# Mutating a nanobody against a DUF4183 domain-containing protein

The target is a DUF4183 domain-containing protein from Pseudomonadota.

Target sequence: MPQYFPPQPGGNTTTLDITAAAVIKNSPGRVYVVSVLSLGTAVGAIFDSASTSGNTVANQIGVIPEAVGTYYFYGIPTATGIVVTPPTTSTISVSWS

Starting nanobody, numbered sequentially along the chain: EVQLLESGGGEVQPGGSLRLSCAASGFTFSDYAMSWYRQAPGKQREWVSIIFVKGNTQYAESVKGRFTISRDNAKNTLYLQMSSLRAEDTAVYYCARPKSKEVVLLYPEDRLYWGQGTLVTVKP

Every structure and binding outcome described here is computed rather than measured.

## Step 1: F52Y

The starting design is the first template, the best design so far. F52Y adds a hydroxyl to its CDR2 residue Phe52, which lies against the target's Gln60, Ile61, Gly62 and Val63. Relative to the template, F52Y is predicted to bind far worse. No reliable pose emerges, perhaps because there is no room for the hydroxyl.

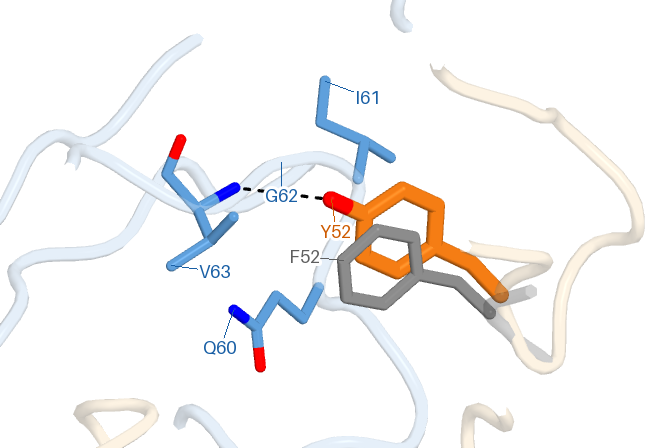
F52Y, with the old side chain in gray, the new one in orange, and target residues Gln60, Ile61, Gly62 and Val63 in blue. Here and below, any dashes link polar atoms that lie close in one sampled model; the text follows the consensus of the predictions, so the two can differ.

## Step 2: K54Y, S100K and V103S

The binder's Lys54 forms a salt bridge with target Asp48 and touches Asn59 and Ile61. In CDR3, Ser100 grazes target Val57, and Val103 rests on target Phe47. The predicted outcome of mutating all three is a large loss of binding. The variant cannot be placed with confidence. Losing the charge pair may contribute, but the effects are inseparable.

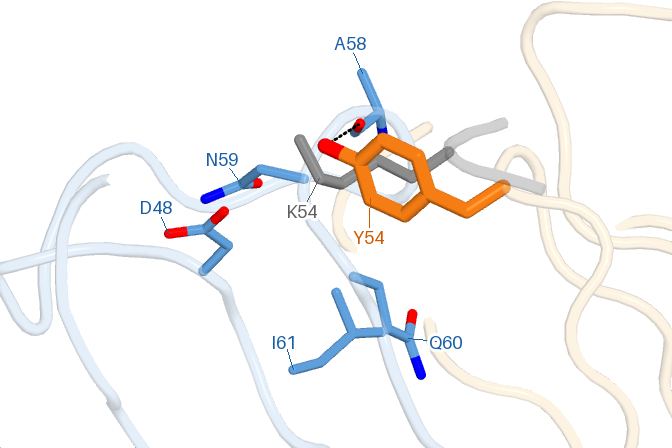
K54Y beside target Asp48, Asn59 and Ile61.

## Step 3: N56G

N56G removes a CDR2 side chain that sits against target Ile61. The variant's predicted affinity decreases. Gly56 only brushes Ile61, so lost packing is a likely cause, although glycine may also loosen the loop.

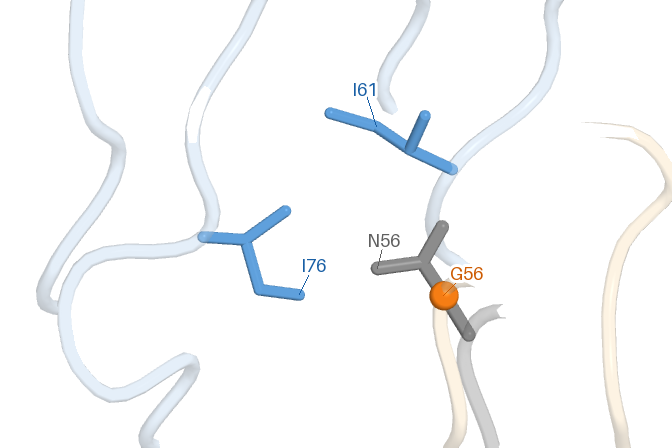
N56G with target Ile61 and Ile76.

## Step 4: E102M

The binder's Glu102 makes only glancing contact with target Val57. When E102M is introduced, modelled binding is essentially unchanged, and the template stays. Met102 finds no lasting partner, and binder Leu106 loses contact with target Val63. Position 102 seems to contribute little.

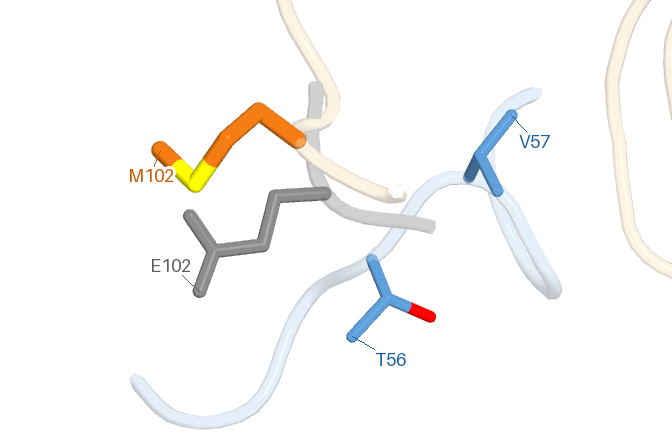
E102M near target Thr56 and Val57.

## Step 5: Q58I, V103Q and V104I

Binder Gln58 touches target Val63 and hydrogen-bonds to its backbone. In CDR3, Val103 meets target Phe47, while Val104 lies against target Val57 and Gln60, with a backbone hydrogen bond to the latter. If these mutations go ahead, the template is expected to remain much the better binder. No dependable pose is found. Isoleucine cannot make Gln58's side-chain hydrogen bond, but either valine replacement could also hurt.

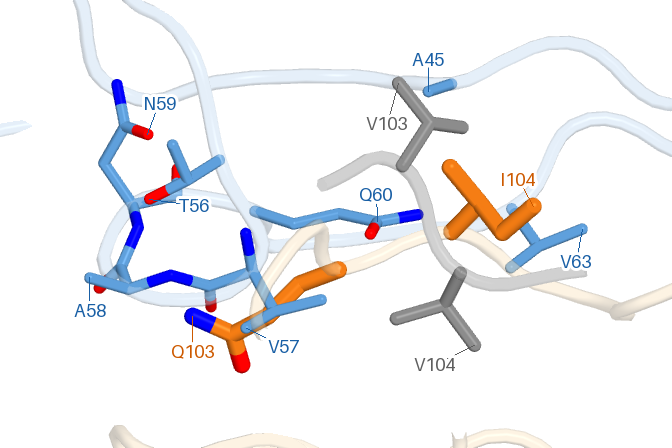
V104I and V103Q, laid onto the earlier design's pose, near target Val57, Gln60 and Val63.

## Step 6: Q58F, V104N and L106F

Phenylalanines replace the binder's Gln58 and Leu106, both touching target Val63, and asparagine replaces Val104 beside target Val57 and Gln60. As a result, much of the predicted affinity is lost. The binding mode becomes uncertain. Crowding around Val63 and a polar group in a nonpolar position are both plausible causes.

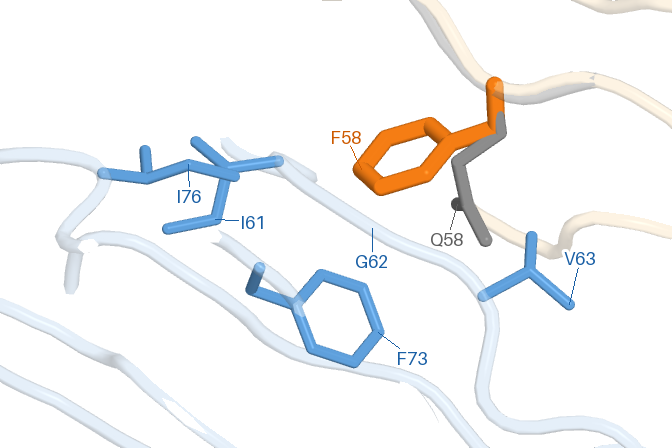
Q58F, laid onto the earlier design's pose, with target Ile61, Val63 and Phe73.

## Step 7: F52I

F52I replaces the binder's aromatic ring along target Gln60 to Val63 with a smaller aliphatic side chain. Relative to the template, it is expected to bind far worse. The model offers no convincing complex. Hydrophobicity alone appears insufficient, and isoleucine's branch next to the backbone may fit poorly.

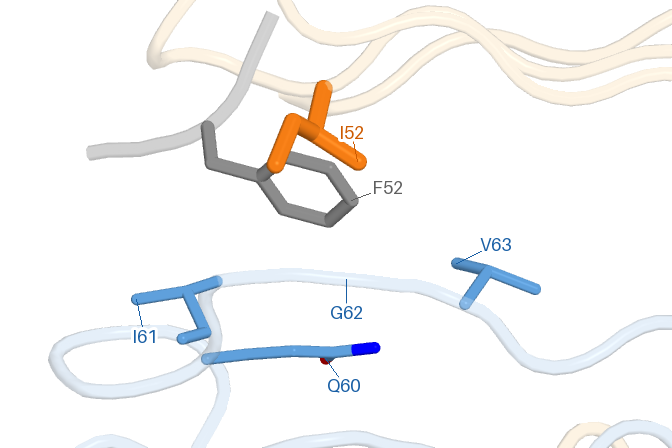
F52I against target Gln60 through Val63.

## Step 8: F52L

F52L puts leucine in place of the same ring, which spans target Gln60 to Val63. The predicted outcome is a gain in binding, and this variant becomes the template. Leu52 still meets Gln60, Ile61 and Gly62 but misses Val63, and binder Lys54 loses its packing and salt bridge with target Asp48. These losses do not explain the gain. Leucine, like phenylalanine, branches farther from the backbone than isoleucine, which may be why it fits.

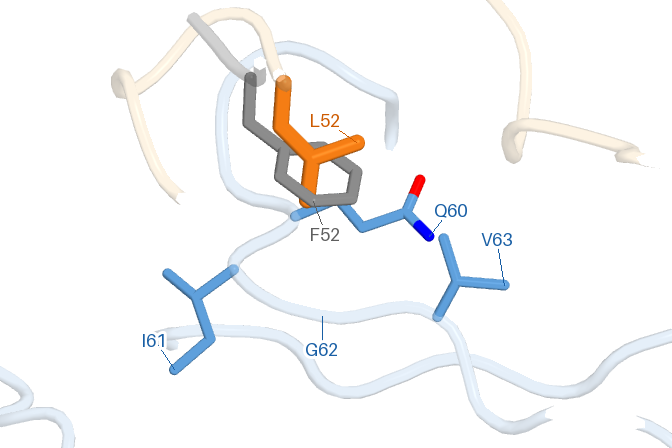
F52L against target Gln60 through Val63.

## Step 9: L52I, L105V and Y107R

Binder Leu52 covers target Gln60 to Gly62, while Leu105 and Tyr107 just reach target Val43 and Glu66, respectively. The triple variant's predicted affinity decreases sharply. Ile52 loses Gly62, Val105 still skims Val43, and Arg107 forms a salt bridge with Glu66. Given step 7, isoleucine is the main suspect, and the new charge pair does not rescue the combination.

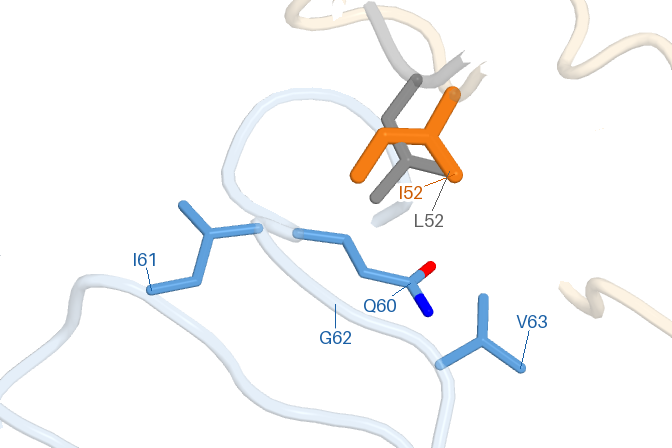
L52I against target Gln60 through Val63.

## Step 10: L52F, L105D and P108R

Binder Leu52, on target Gln60 to Gly62, reverts to phenylalanine. Charges replace Leu105, which grazes target Val43, and Pro108, which has no stable target contact. With these mutations, predicted binding improves, and all three enter the template.

Phe52 regains target Val63, and binder Lys54 recovers its salt bridge with target Asp48. Binder Tyr107 takes over from Leu106 against target Val43. Neither Asp105 nor Arg108 holds a steady contact. Since leucine outranks phenylalanine in step 8, the CDR3 pair probably supplies the benefit, perhaps by reshaping the loop, though neither can be credited alone.

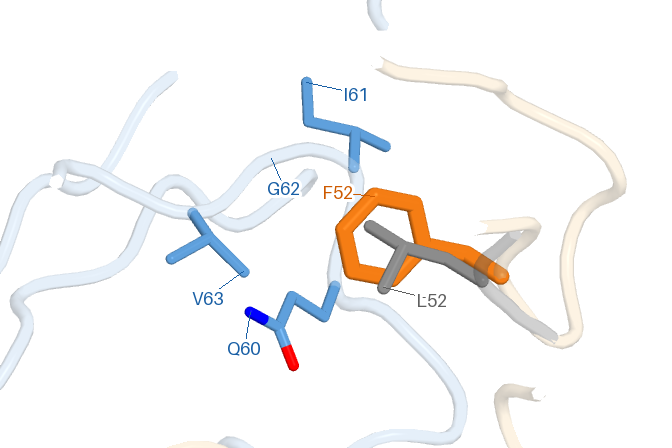
L52F against target Gln60 through Val63.

## Step 11: Q58F

Q58F, now by itself, replaces the binder glutamine that touches target Val63 and hydrogen-bonds to its backbone. If it goes ahead, the template is expected to be the better binder by far. The variant has no well-defined pose, plausibly because the ring adds bulk and cannot make that bond.

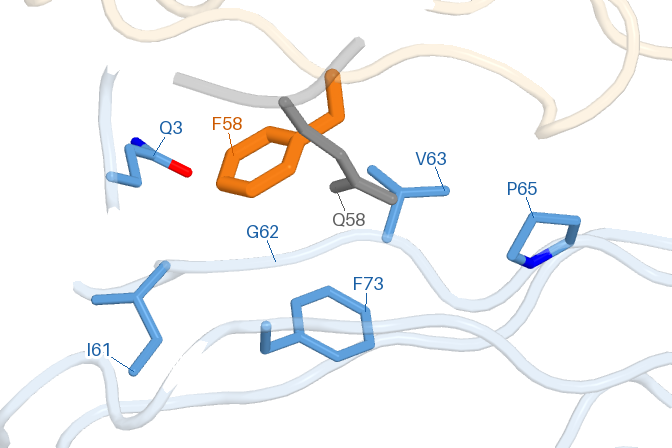
Q58F near target Val63, Pro65 and Phe73.

## Step 12: N56V

N56V exchanges the binder's polar Asn56, against target Ile61, for a nonpolar residue of similar size. As a result, predicted affinity is gained, and Val56 joins the template. It reaches both Ile61 and Ile76 of the target, a hydrophobic pair that probably suits valine better than an amide.

Elsewhere, binder Glu61 gains a hydrogen bond to target Tyr74, and Val104 takes up packing on target Val63 as Gln58 gives it up. Binder Asp105 now sits near the like-charged target Glu66.

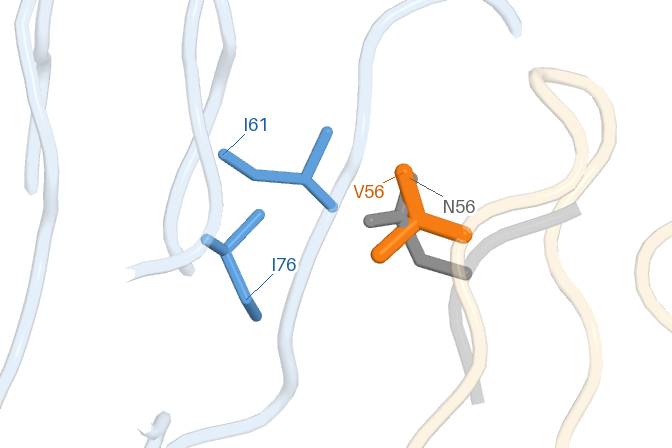
N56V with target Ile61 and Ile76.

## Step 13: Q58E

In this template, Gln58 keeps its bond to the backbone of target Val63 and leans on target Phe73. Relative to the template, Q58E is predicted to bind far worse. Glu58 still touches Phe73, but the hydrogen bond disappears, as does binder Val103's contact with target Phe47. Glutamate has nearly glutamine's shape but lacks its amide donor, suggesting that hydrogen-bond donation matters here.

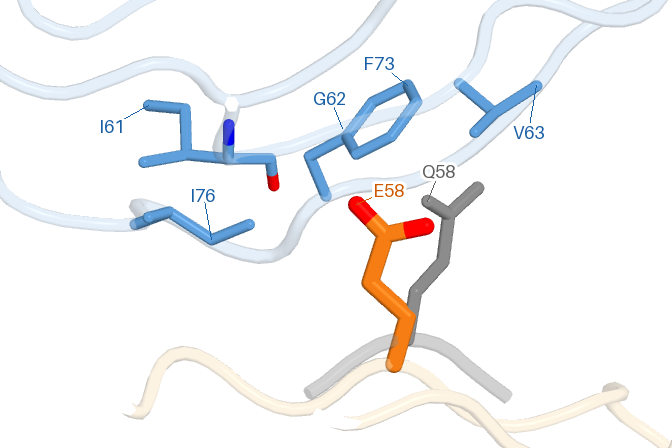
Q58E with target Val63, Phe73 and Ile76.

## Step 14: Q58F

Q58F returns on the Val56 template, where the glutamine engages target Phe73 and the Val63 backbone. The computed outcome is a large loss of binding. No trustworthy pose results, so an aromatic neighbor apparently cannot make up for the missing hydrogen bond.

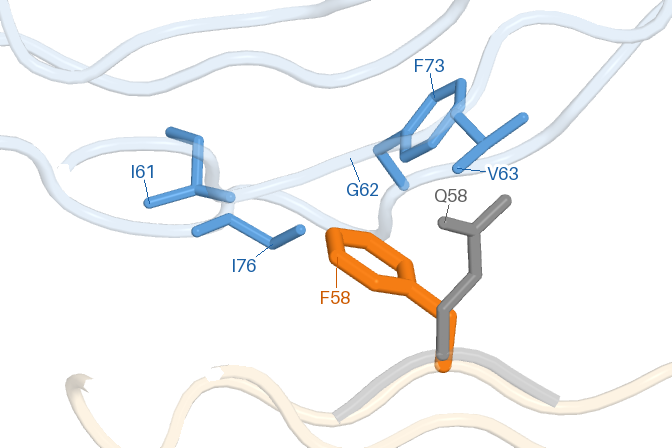
Q58F, laid onto the earlier design's pose, with target Val63, Phe73 and Ile76.

## Step 15: V103T

V103T swaps a methyl for a hydroxyl in the binder side chain resting on target Phe47. The variant's predicted affinity is maintained, and the template keeps valine. Thr103 preserves the contact, probably because it shares valine's shape. Binder Asp105 is no longer close to target Glu66, with no evident net benefit.

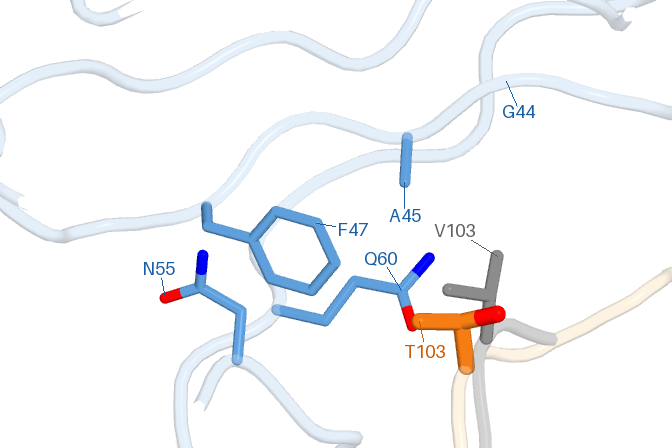
V103T near target Ala45, Phe47 and Gln60.

## Step 16: D31R, A33E and V53F

The binder's Asp31 and Ala33, in CDR1, lightly touch target Val57, while Val53 sits on target Val57 and Ala58. When all three are mutated, predicted binding is greatly weakened. The model settles on no clear pose. Each replacement is larger, so crowding around Val57 is possible, though the charges also change.

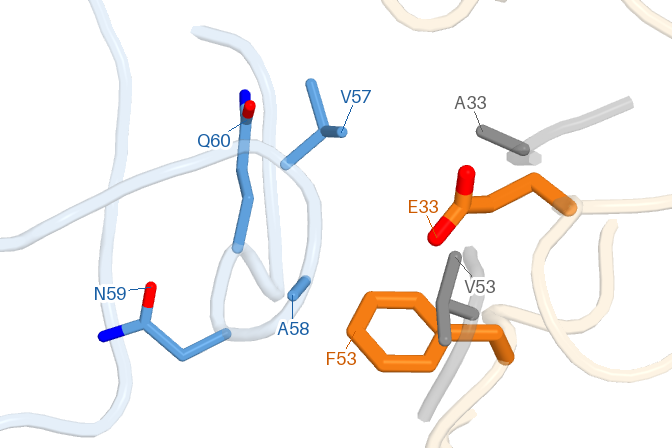
V53F and A33E beside target Val57 through Gln60.

## Step 17: V53W, Q58M and V104I

Binder Val53 contacts target Val57 and Ala58, Gln58 engages target Val63 and Phe73, and Val104 meets target Gln60 and Val63. If these mutations go ahead, the template is expected to bind far better than the variant. No credible complex emerges. Enlarging either valine or removing the glutamine's amide could be responsible.

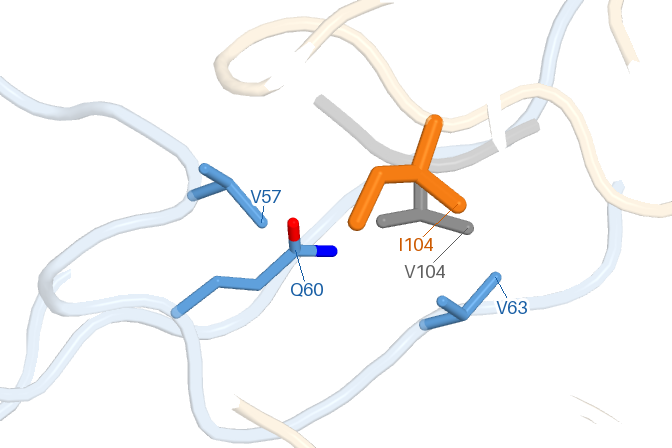
V104I, laid onto the earlier design's pose, with target Val57, Gln60 and Val63.

## Step 18: V104Y

V104Y enlarges a binder residue that nestles against target Gln60 and Val63 and makes a backbone hydrogen bond to Gln60. As a result, a great deal of predicted affinity is lost. The pose is unresolved, but tyrosine is probably too bulky for so close an approach.

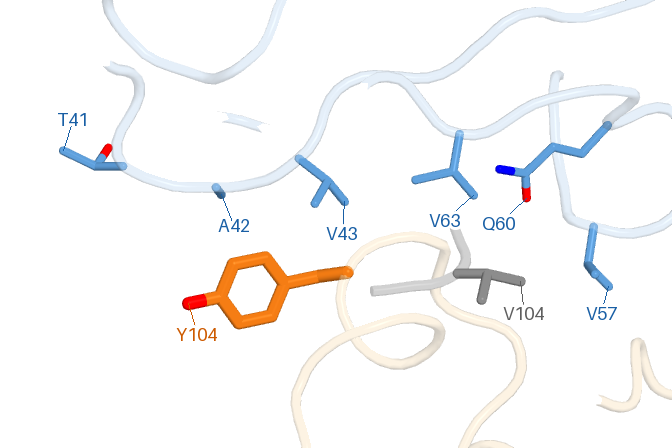
V104Y, laid onto the earlier design's pose, among target Val43, Val57, Gln60 and Val63.

## Step 19: K54A

K54A shortens the binder's Lys54, which lies along target Asp48, Asn59 and Ile61. Relative to the template, the variant is predicted to bind worse. Ala54 loses those contacts and merely grazes target Ala58. Lysine's reach may matter as well as its charge, since predicted binding in step 8 improves without the salt bridge.

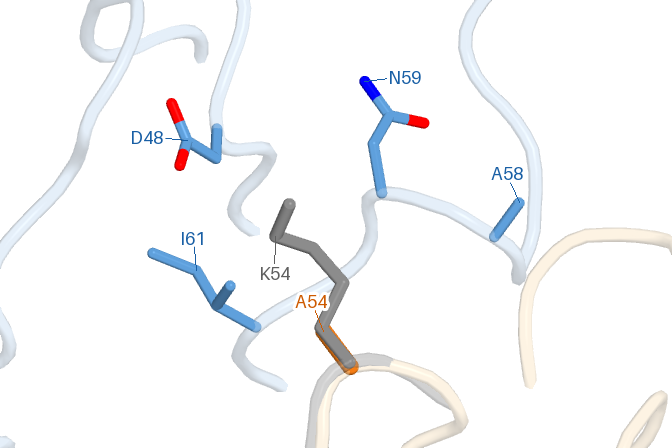
K54A with target Asp48, Ala58, Asn59 and Ile61.

## What this target wants from a binder

The best design overall comes from step 12. It differs from the start by N56V, L105D and P108R, and is predicted to bind far better, with a confidently modelled interface.

Final sequence: EVQLLESGGGEVQPGGSLRLSCAASGFTFSDYAMSWYRQAPGKQREWVSIIFVKGVTQYAESVKGRFTISRDNAKNTLYLQMSSLRAEDTAVYYCARPKSKEVVDLYREDRLYWGQGTLVTVKP

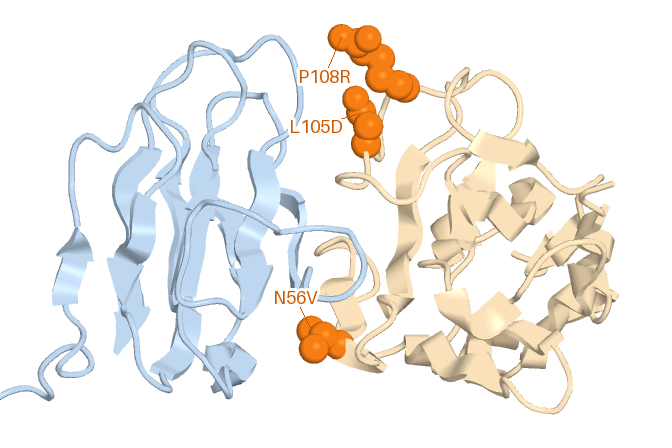
The final complex, with the target in pale blue, the binder in pale orange, and side chains that differ from the start as orange spheres.

The predictions favor a CDR2 fitted closely to the target's strand from Ile61 to Val63. Binder position 52 takes phenylalanine or leucine, and position 56 does best with valine against target Ile61 and Ile76. Position 58 favors glutamine, apparently for its bond to the target backbone. At 54, lysine's long, positive side chain beside target Asp48 is preferred to alanine.

In CDR3, Lys101 makes a backbone-to-backbone hydrogen bond with target Val57, and compact side chains follow: valine or threonine at 103 against target Phe47, and valine at 104 against target Gln60 and Val63. Position 102 tolerates methionine. Asp105 and Arg108 seem helpful as a pair, possibly indirectly, although Asp105 does touch target Val43 in the final model.

The predictions argue against tyrosine or isoleucine at binder position 52, glycine at 56, glutamate or phenylalanine at 58, and tyrosine at 104. Aromatic residues at 53 also look risky, though they appear only alongside other mutations.